Scientist: The target is the Toll/interleukin-1 receptor domain-containing protein from Oculatella sp. FACHB-28.

Target sequence: MFVASAPHLDSSTDGTDQDVFISYSRADKTFVKSLYEKLSATGRGAWVDWEDIPITAEWWREIEAGIESTNTFVFIISPASVQSKVCRQEIDHAVFNHKRLLPIVWREGFEQEQVHPALRRHNWLFFRESDDSDQALQSLINVSSG

Starting minibinder: QRYRRYSDWSPEAQAKSDAAYRRYRELLERPLSEADRAEAERILDAHYELQQRIDDGADPDEALRELAELLRQ

Predicted starting complex, target first:
């Protein structure tokens, strides 16, 4: 079911605290919607670019502002996301804006060399089908709180 | 943790980080040799290490001095 667009453009993203920015490939959107709902249920805000936004030069500036306005940058690792140039650009921006990086493995099937170098030095959280999703969510909450 | 956010850093620390970002972007805008790829990755790794120190309370100006040396300037 299509969920109404996230509040990342027309709601509390314009100066309100968003705890995390979520960078992901379109192929992983269903997982991201579930993660977003779980984060919201715990009182945490997330900045997410849902695919209904027109792509323009101003679109990229809004992505930059979204990354800059959050403290934690969450990257969803999957075979699709490690090949995405847009995701690469978002990770680069987060690194050089000194955001806390939090890699989350959603689906395996990627080569280690495809993963952005900055992410290889982090402990990865795992939300695979065999993982305890409640434990993984709690770890995410703990890390993003500092 | 007053030094965690880039916007809270001194203008000098921000400028050093911005210089590293510009160098990294330059390396990506050209066809990469193995040496250029290695340099870009070293910049990223050094930046991550120094960010961890800043998050732990280190002075951004001191931490970013090391990064400026990696820019060879």
């Amino acid at each position: 079911m299509f969920v109404a667009s996230a509040p990342h453009l027309d709601s509390s993203t314009d100066g309100t605290d968003q705890d995390v920015f979520i960078s992901y490939s379109r192929a992983d959107k269903t997982f991201v919607k579930s993660l977003y709902e779980k984060l919201s249920a715990t009182g945490r805000g997330a900045w997410v670019d849902w695919e209904d936004i027109p792509i323009t030069a101003e679109w990229w500036r809004e992505i930059e502002a979204g990354i800059e306005s959050t403290n934690t940058f969450v990257f969803i690792i999957s075979p699709a996301s490690v090949q995405s140039k847009v995701c690469r650009q978002e990770i680069d921006h987060a690194v050089f804006n000194h955001k806390r990086l939090l890699p989350i493995v959603w689906r395996e099937g990627f080569e280690q060399e495809q993963v952005h170098p900055a992410l290889r030095r982090h402990n990865w959280l795992f939300f695979r089908e065999s993982d305890d999703s409640d434990q993984a969510l709690q770890s995410l909450i703990n890390v993003s709180s500092g | 943790q007053r030094y965690r956010r880039y916007s809270d850093w001194s203008p000098e620390a921000q400028a050093k980080s911005d210089a590293a970002y510009r160098r990294y972007r330059e390396l990506l805008e050209r066809p990469l040799s193995e040496a250029d790829r290695a340099e870009a990755e070293r910049i990223l790794d050094a930046h991550y290490e120094l960010q961890q120190r800043i998050d732990d309370g280190a002075d951004p100006d001191e931490a970013l001095r090391e990064l400026a040396e990696l820019l060879r300037q």

Colleague: All the structures and binding outcomes we discuss are computed predictions, not measurements.

Scientist: In the binder's first helix, S17 hydrogen-bonds to target H98. How does S to K at position 17 look for binding?

Colleague: Poor; predicted binding deteriorates, and no reliable bound arrangement emerges. Lysine may be too long to fit beside that histidine. The starting sequence remains our working design.

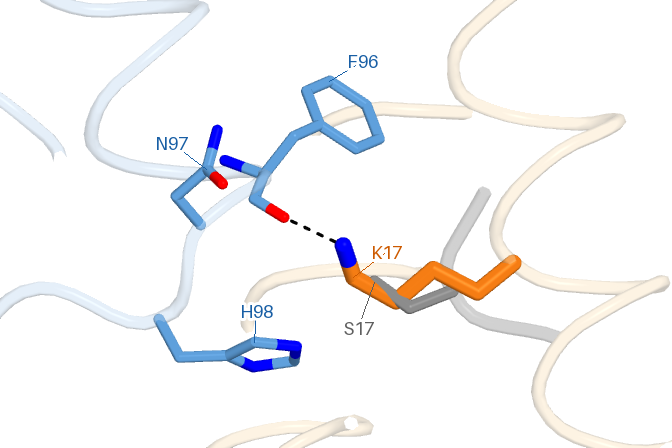
S to K at position 17, with the old side chain gray, the new one orange, and target F96, N97 and H98 blue. Throughout, dashed lines are the polar contacts of just the one model drawn; a bond that most other predictions lack is treated as absent in the text.

Scientist: Binder loop residue Y6 rests against target H98. Is the variant with Y to E at position 6 predicted to be the better binder?

Colleague: No, predicted worse, with its placement uncertain. Glutamate probably cannot replace the aromatic ring's packing.

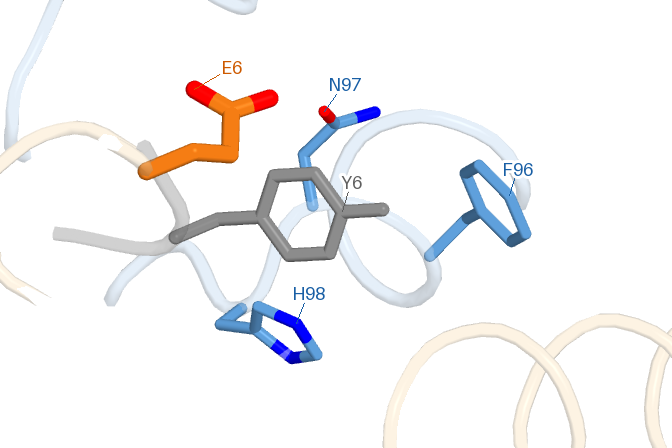
Y to E at position 6, near target F96, N97 and H98.

Scientist: Y24, in the binder's first helix, hydrogen-bonds to target R88 and D92 and lies against D92 and F96. Is it fair to say Y to M at position 24 outperforms the working design?

Colleague: No, it underperforms in the prediction and finds no convincing fit. Methionine is hydrophobic but lacks the ring and hydroxyl that likely support those contacts.

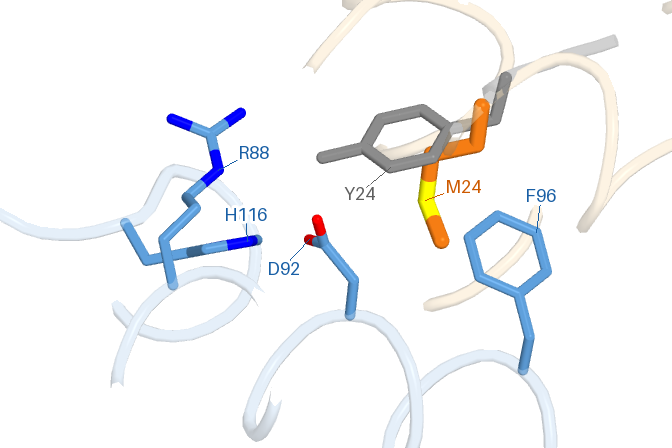
Y to M at position 24, overlaid on the working design's pose, with target R88, D92 and F96.

Scientist: I'm worried that Y to N at position 24, replacing the same tyrosine, might wreck binding. Should I be?

Colleague: Yes, binding is predicted to worsen, and the new contacts are unclear. Asparagine can hydrogen-bond, but is probably too short to reach tyrosine's partners.

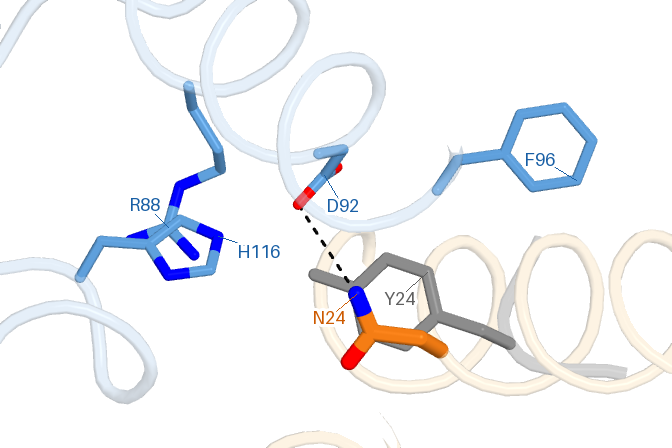
Y to N at position 24, with target R88, D92 and F96.

Scientist: In the binder's second helix, E49 forms a salt bridge with target R121. Does E to P at position 49 make binding tighter or looser?

Colleague: Neither; it is expected to bind about as well, so the mutation isn't kept. Proline makes no lasting target contact and the binder shifts, its Y48 leaving target H122 and gaining V95 and A118. That packing may offset the lost bridge.

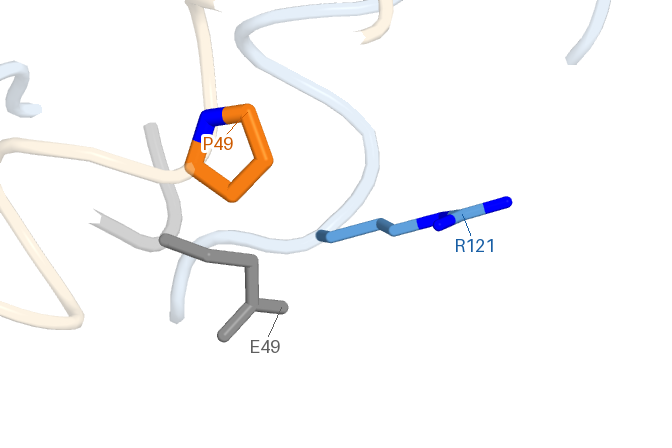
E to P at position 49, with target R121.

Scientist: L44, in that same helix, nestles against target F96, H116 and P117. How does L to S at position 44 look?

Colleague: Poor; modelled binding deteriorates, with no dependable pose. Small, polar serine would probably leave this largely nonpolar patch uncovered.

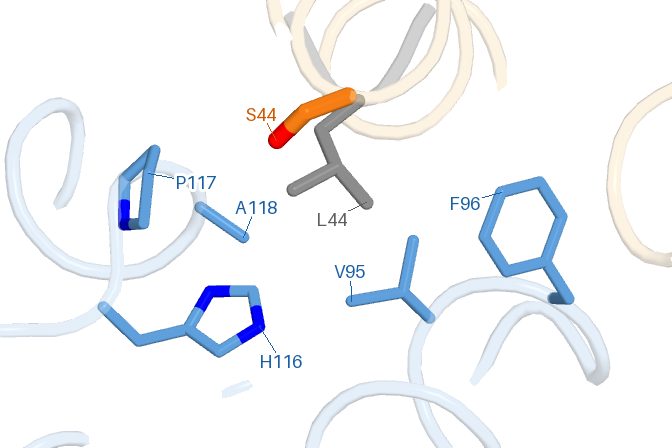
L to S at position 44, overlaid on the working design's pose, with target F96, H116 and P117.

Scientist: At that same patch, is L to V at position 44 predicted to give the better binder?

Colleague: No, predicted worse, and how it docks is unresolved. Hydrophobicity alone seems insufficient: valine has less reach than leucine and suits helices less well.

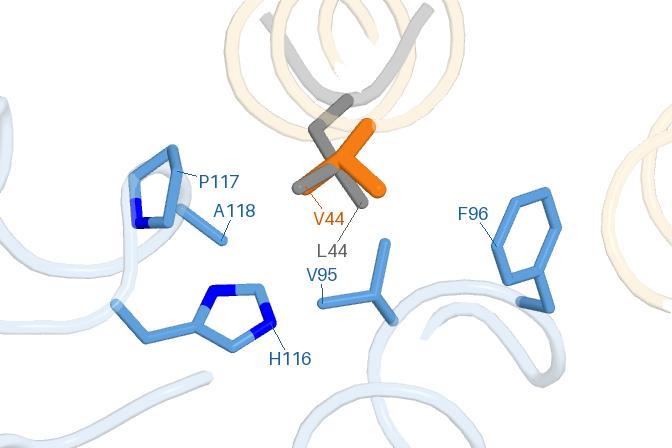
L to V at position 44, with target F96, H116 and P117.

Scientist: D45, also in the binder's second helix, only grazes target R121. Does D to P at position 45 outperform the working design?

Colleague: No, it is predicted to underperform, without a well-defined complex. So faint a contact hardly explains that; proline may instead distort the helix beside binder L44.

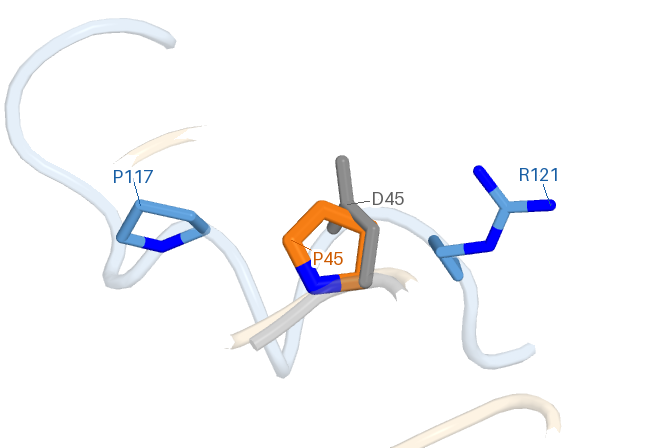
D to P at position 45, overlaid on the working design's pose, with target P117 and R121.

Scientist: Should I worry about L to W at position 44, replacing the leucine against target F96, H116 and P117?

Colleague: Yes, binding is predicted to worsen, and no trustworthy placement appears. Tryptophan may be too bulky. Taken with serine and valine, this suggests a space closely matched to leucine.

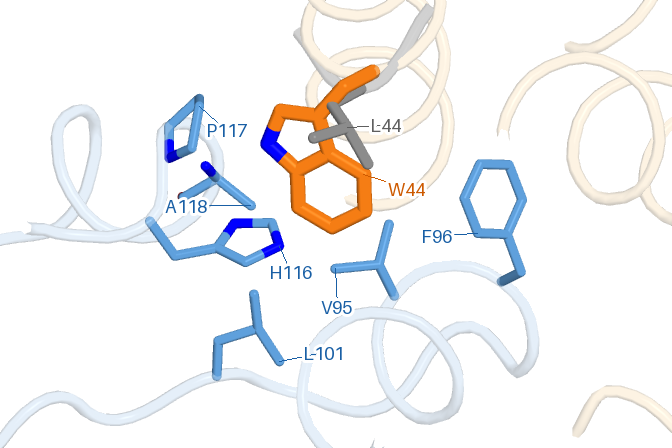
L to W at position 44, overlaid on the working design's pose, with target F96, H116 and P117.

Scientist: Y48, in the binder's second helix, leans on target R121 and H122. Would Y to Q at position 48 tighten or loosen binding?

Colleague: Neither; computed binding is about the same, so tyrosine stays. Glutamine sits against target A118 and R121, suggesting that an aromatic ring is dispensable here.

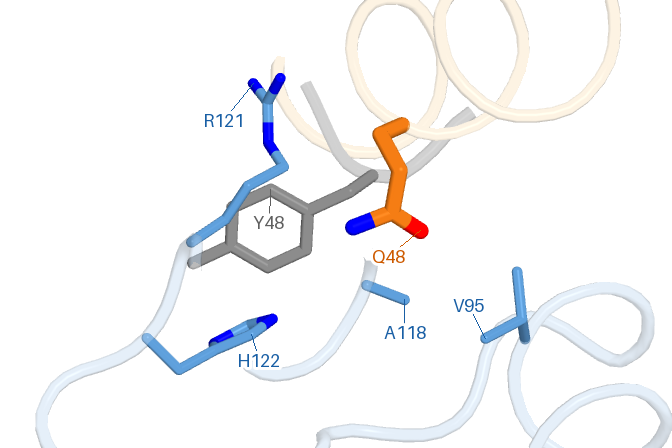
Y to Q at position 48, with target A118, R121 and H122.

Scientist: Binder loop residue W9 presses against target H98. How does W to E at position 9 look for binding?

Colleague: Poor; predicted binding declines, leaving the docking uncertain. As at binder position 6, glutamate seems a weak substitute for a broad ring beside this histidine.

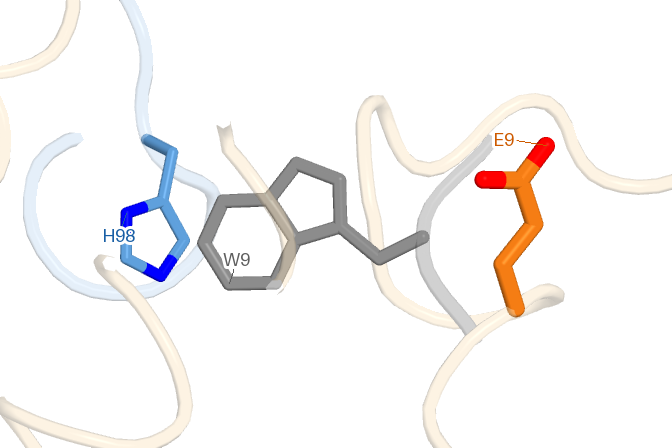
W to E at position 9, overlaid on the working design's pose, with target H98.

Scientist: I43, in the binder's second helix, touches target F96. Is the variant with I to A at position 43 predicted to bind better?

Colleague: No, predicted worse, with no clear binding mode. Alanine's methyl group likely covers too little of the phenylalanine.

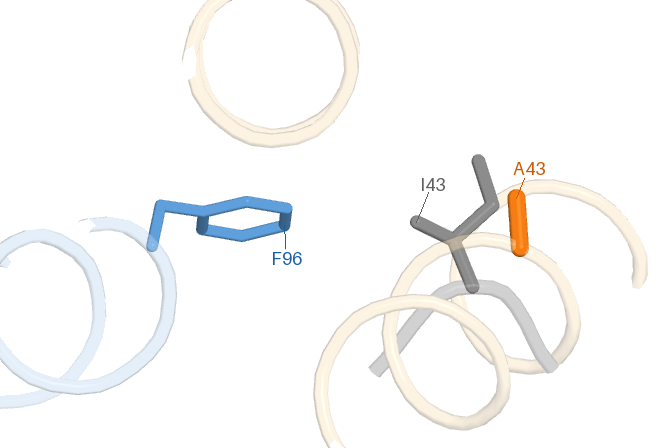
I to A at position 43, overlaid on the working design's pose, with target F96.

Scientist: Y to R at position 24 replaces the tyrosine contacting target R88, D92 and F96. Can we say it outperforms the working design?

Colleague: No, it is modelled to underperform and cannot be placed reliably. Arginine could pair with target D92, but R88 may repel it. Like methionine and asparagine, it lacks tyrosine's combination of ring and hydroxyl.

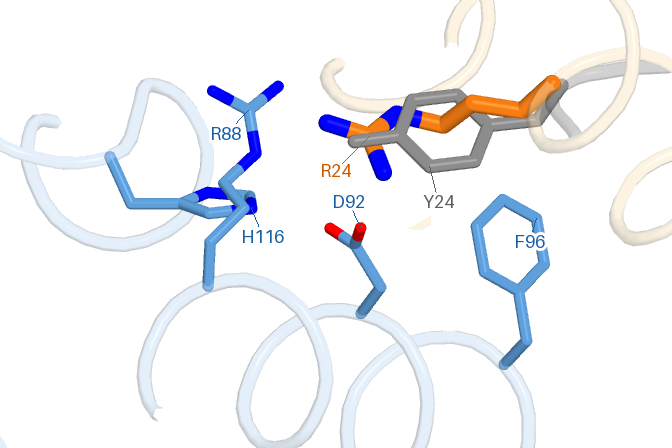
Y to R at position 24, overlaid on the working design's pose, with target R88, D92 and F96.

Scientist: Q51, in the binder's second helix, touches target H98 and hydrogen-bonds to its backbone. Should I worry that Q to N at position 51 might wreck binding?

Colleague: No, it is predicted to enhance binding greatly, and this variant becomes the working design. N51 hydrogen-bonds to the backbone of target V95 and still touches H98, bonding to it through its own backbone.

Elsewhere, binder I54 gains packing against target H98, while binder D55 and Y48 gain hydrogen bonds to target H98 and H122, respectively. Target H98 loses its bond with binder S17 and its packing with binder H47. The shorter amide may let the helix settle more snugly.

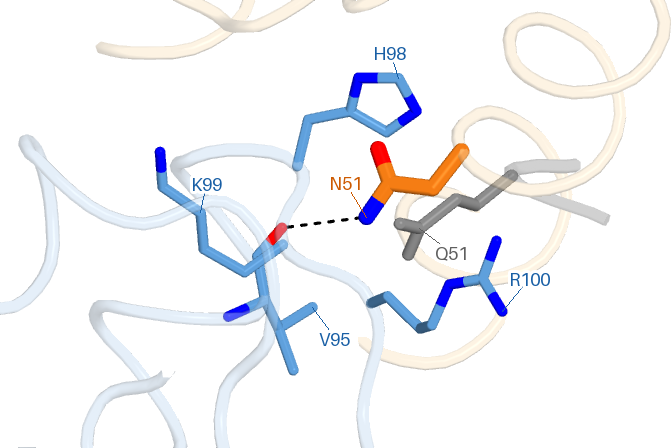
Q to N at position 51, with target V95 and H98.

Scientist: Binder Y48 now contacts target L101, A118, R121 and H122, hydrogen-bonding to that histidine. With Y to I at position 48, does it bind more tightly or more loosely?

Colleague: Far more tightly, the prediction says, so I48 joins N51 in the working design. Isoleucine fits against target P117, A118 and R121. Some contacts of the previous working design disappear: binder S17's hydrogen bond to the target F96 backbone, binder L44's packing with target V95, and binder D45's salt bridge with target R121. A compact, branched hydrophobe may suit this surface, though the contacts alone don't explain so large a gain.

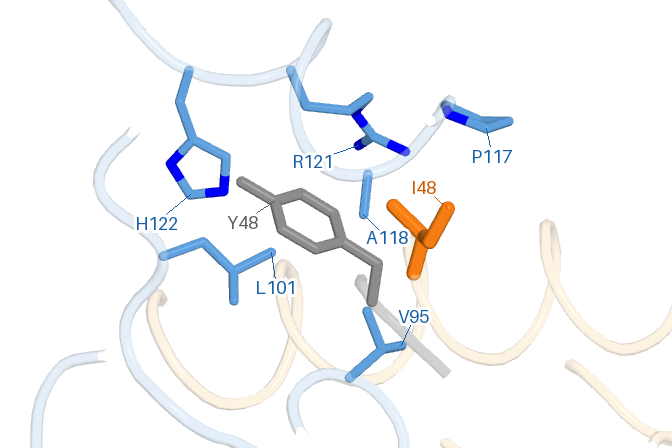
Y to I at position 48, with target P117, A118, R121 and H122.

Scientist: With that isoleucine against target P117, A118 and R121, how does I to M at position 48 look?

Colleague: Poor; predicted binding deteriorates, so isoleucine stays. Methionine touches the same residues, and binder R4 no longer sits near the like charge of target R100. Neither observation explains the decline. Perhaps flexible methionine costs more to hold in place.

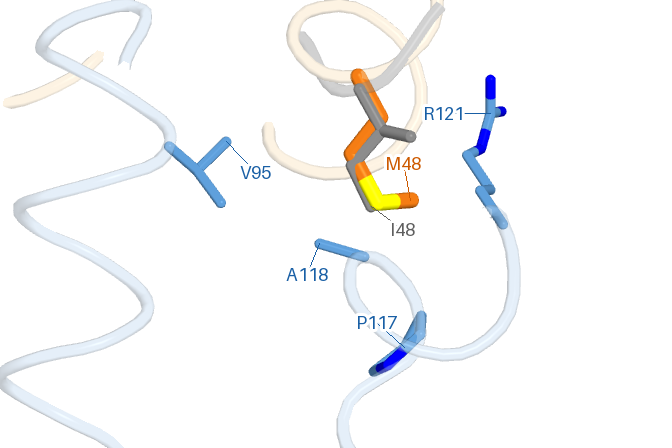
I to M at position 48, with target P117, A118 and R121.

Scientist: Which design comes out best overall?

Colleague: The one combining Q to N at position 51 with Y to I at position 48. It is predicted to bind far better than the start, with a confidently modelled interface.

Final sequence: QRYRRYSDWSPEAQAKSDAAYRRYRELLERPLSEADRAEAERILDAHIELNQRIDDGADPDEALRELAELLRQ

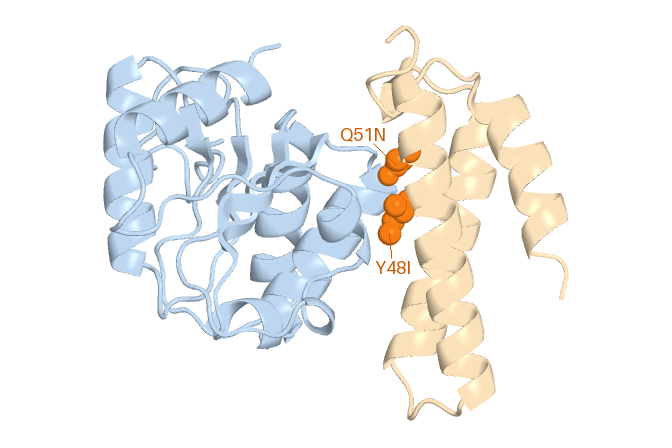
The whole final complex, with the target pale blue, the binder pale orange, and the changed side chains, I48 and N51, as orange spheres.

Scientist: So what does this target want from a binder?

Colleague: The predictions favor close hydrophobic packing around target F96, supplied by binder I43 and L44 alongside Y21, Y24 and H47. The tyrosines also provide hydrogen bonds, Y21 to target H93 and Y24 to target R88 and D92.

Around target H98, they favor aromatic W9 and the short amide of N51 on the binder, accompanied by I54 and D55. Against target P117, A118 and R121, they favor compact, branched isoleucine at binder position 48.

On the binder, they argue against shrinking I43, resizing L44, replacing Y24, or introducing glutamate at 6 or 9, lysine at 17, or proline at 45, though those lessons all come from the starting design. In the final design, they favor keeping isoleucine over methionine at 48, even though both reach the same target residues.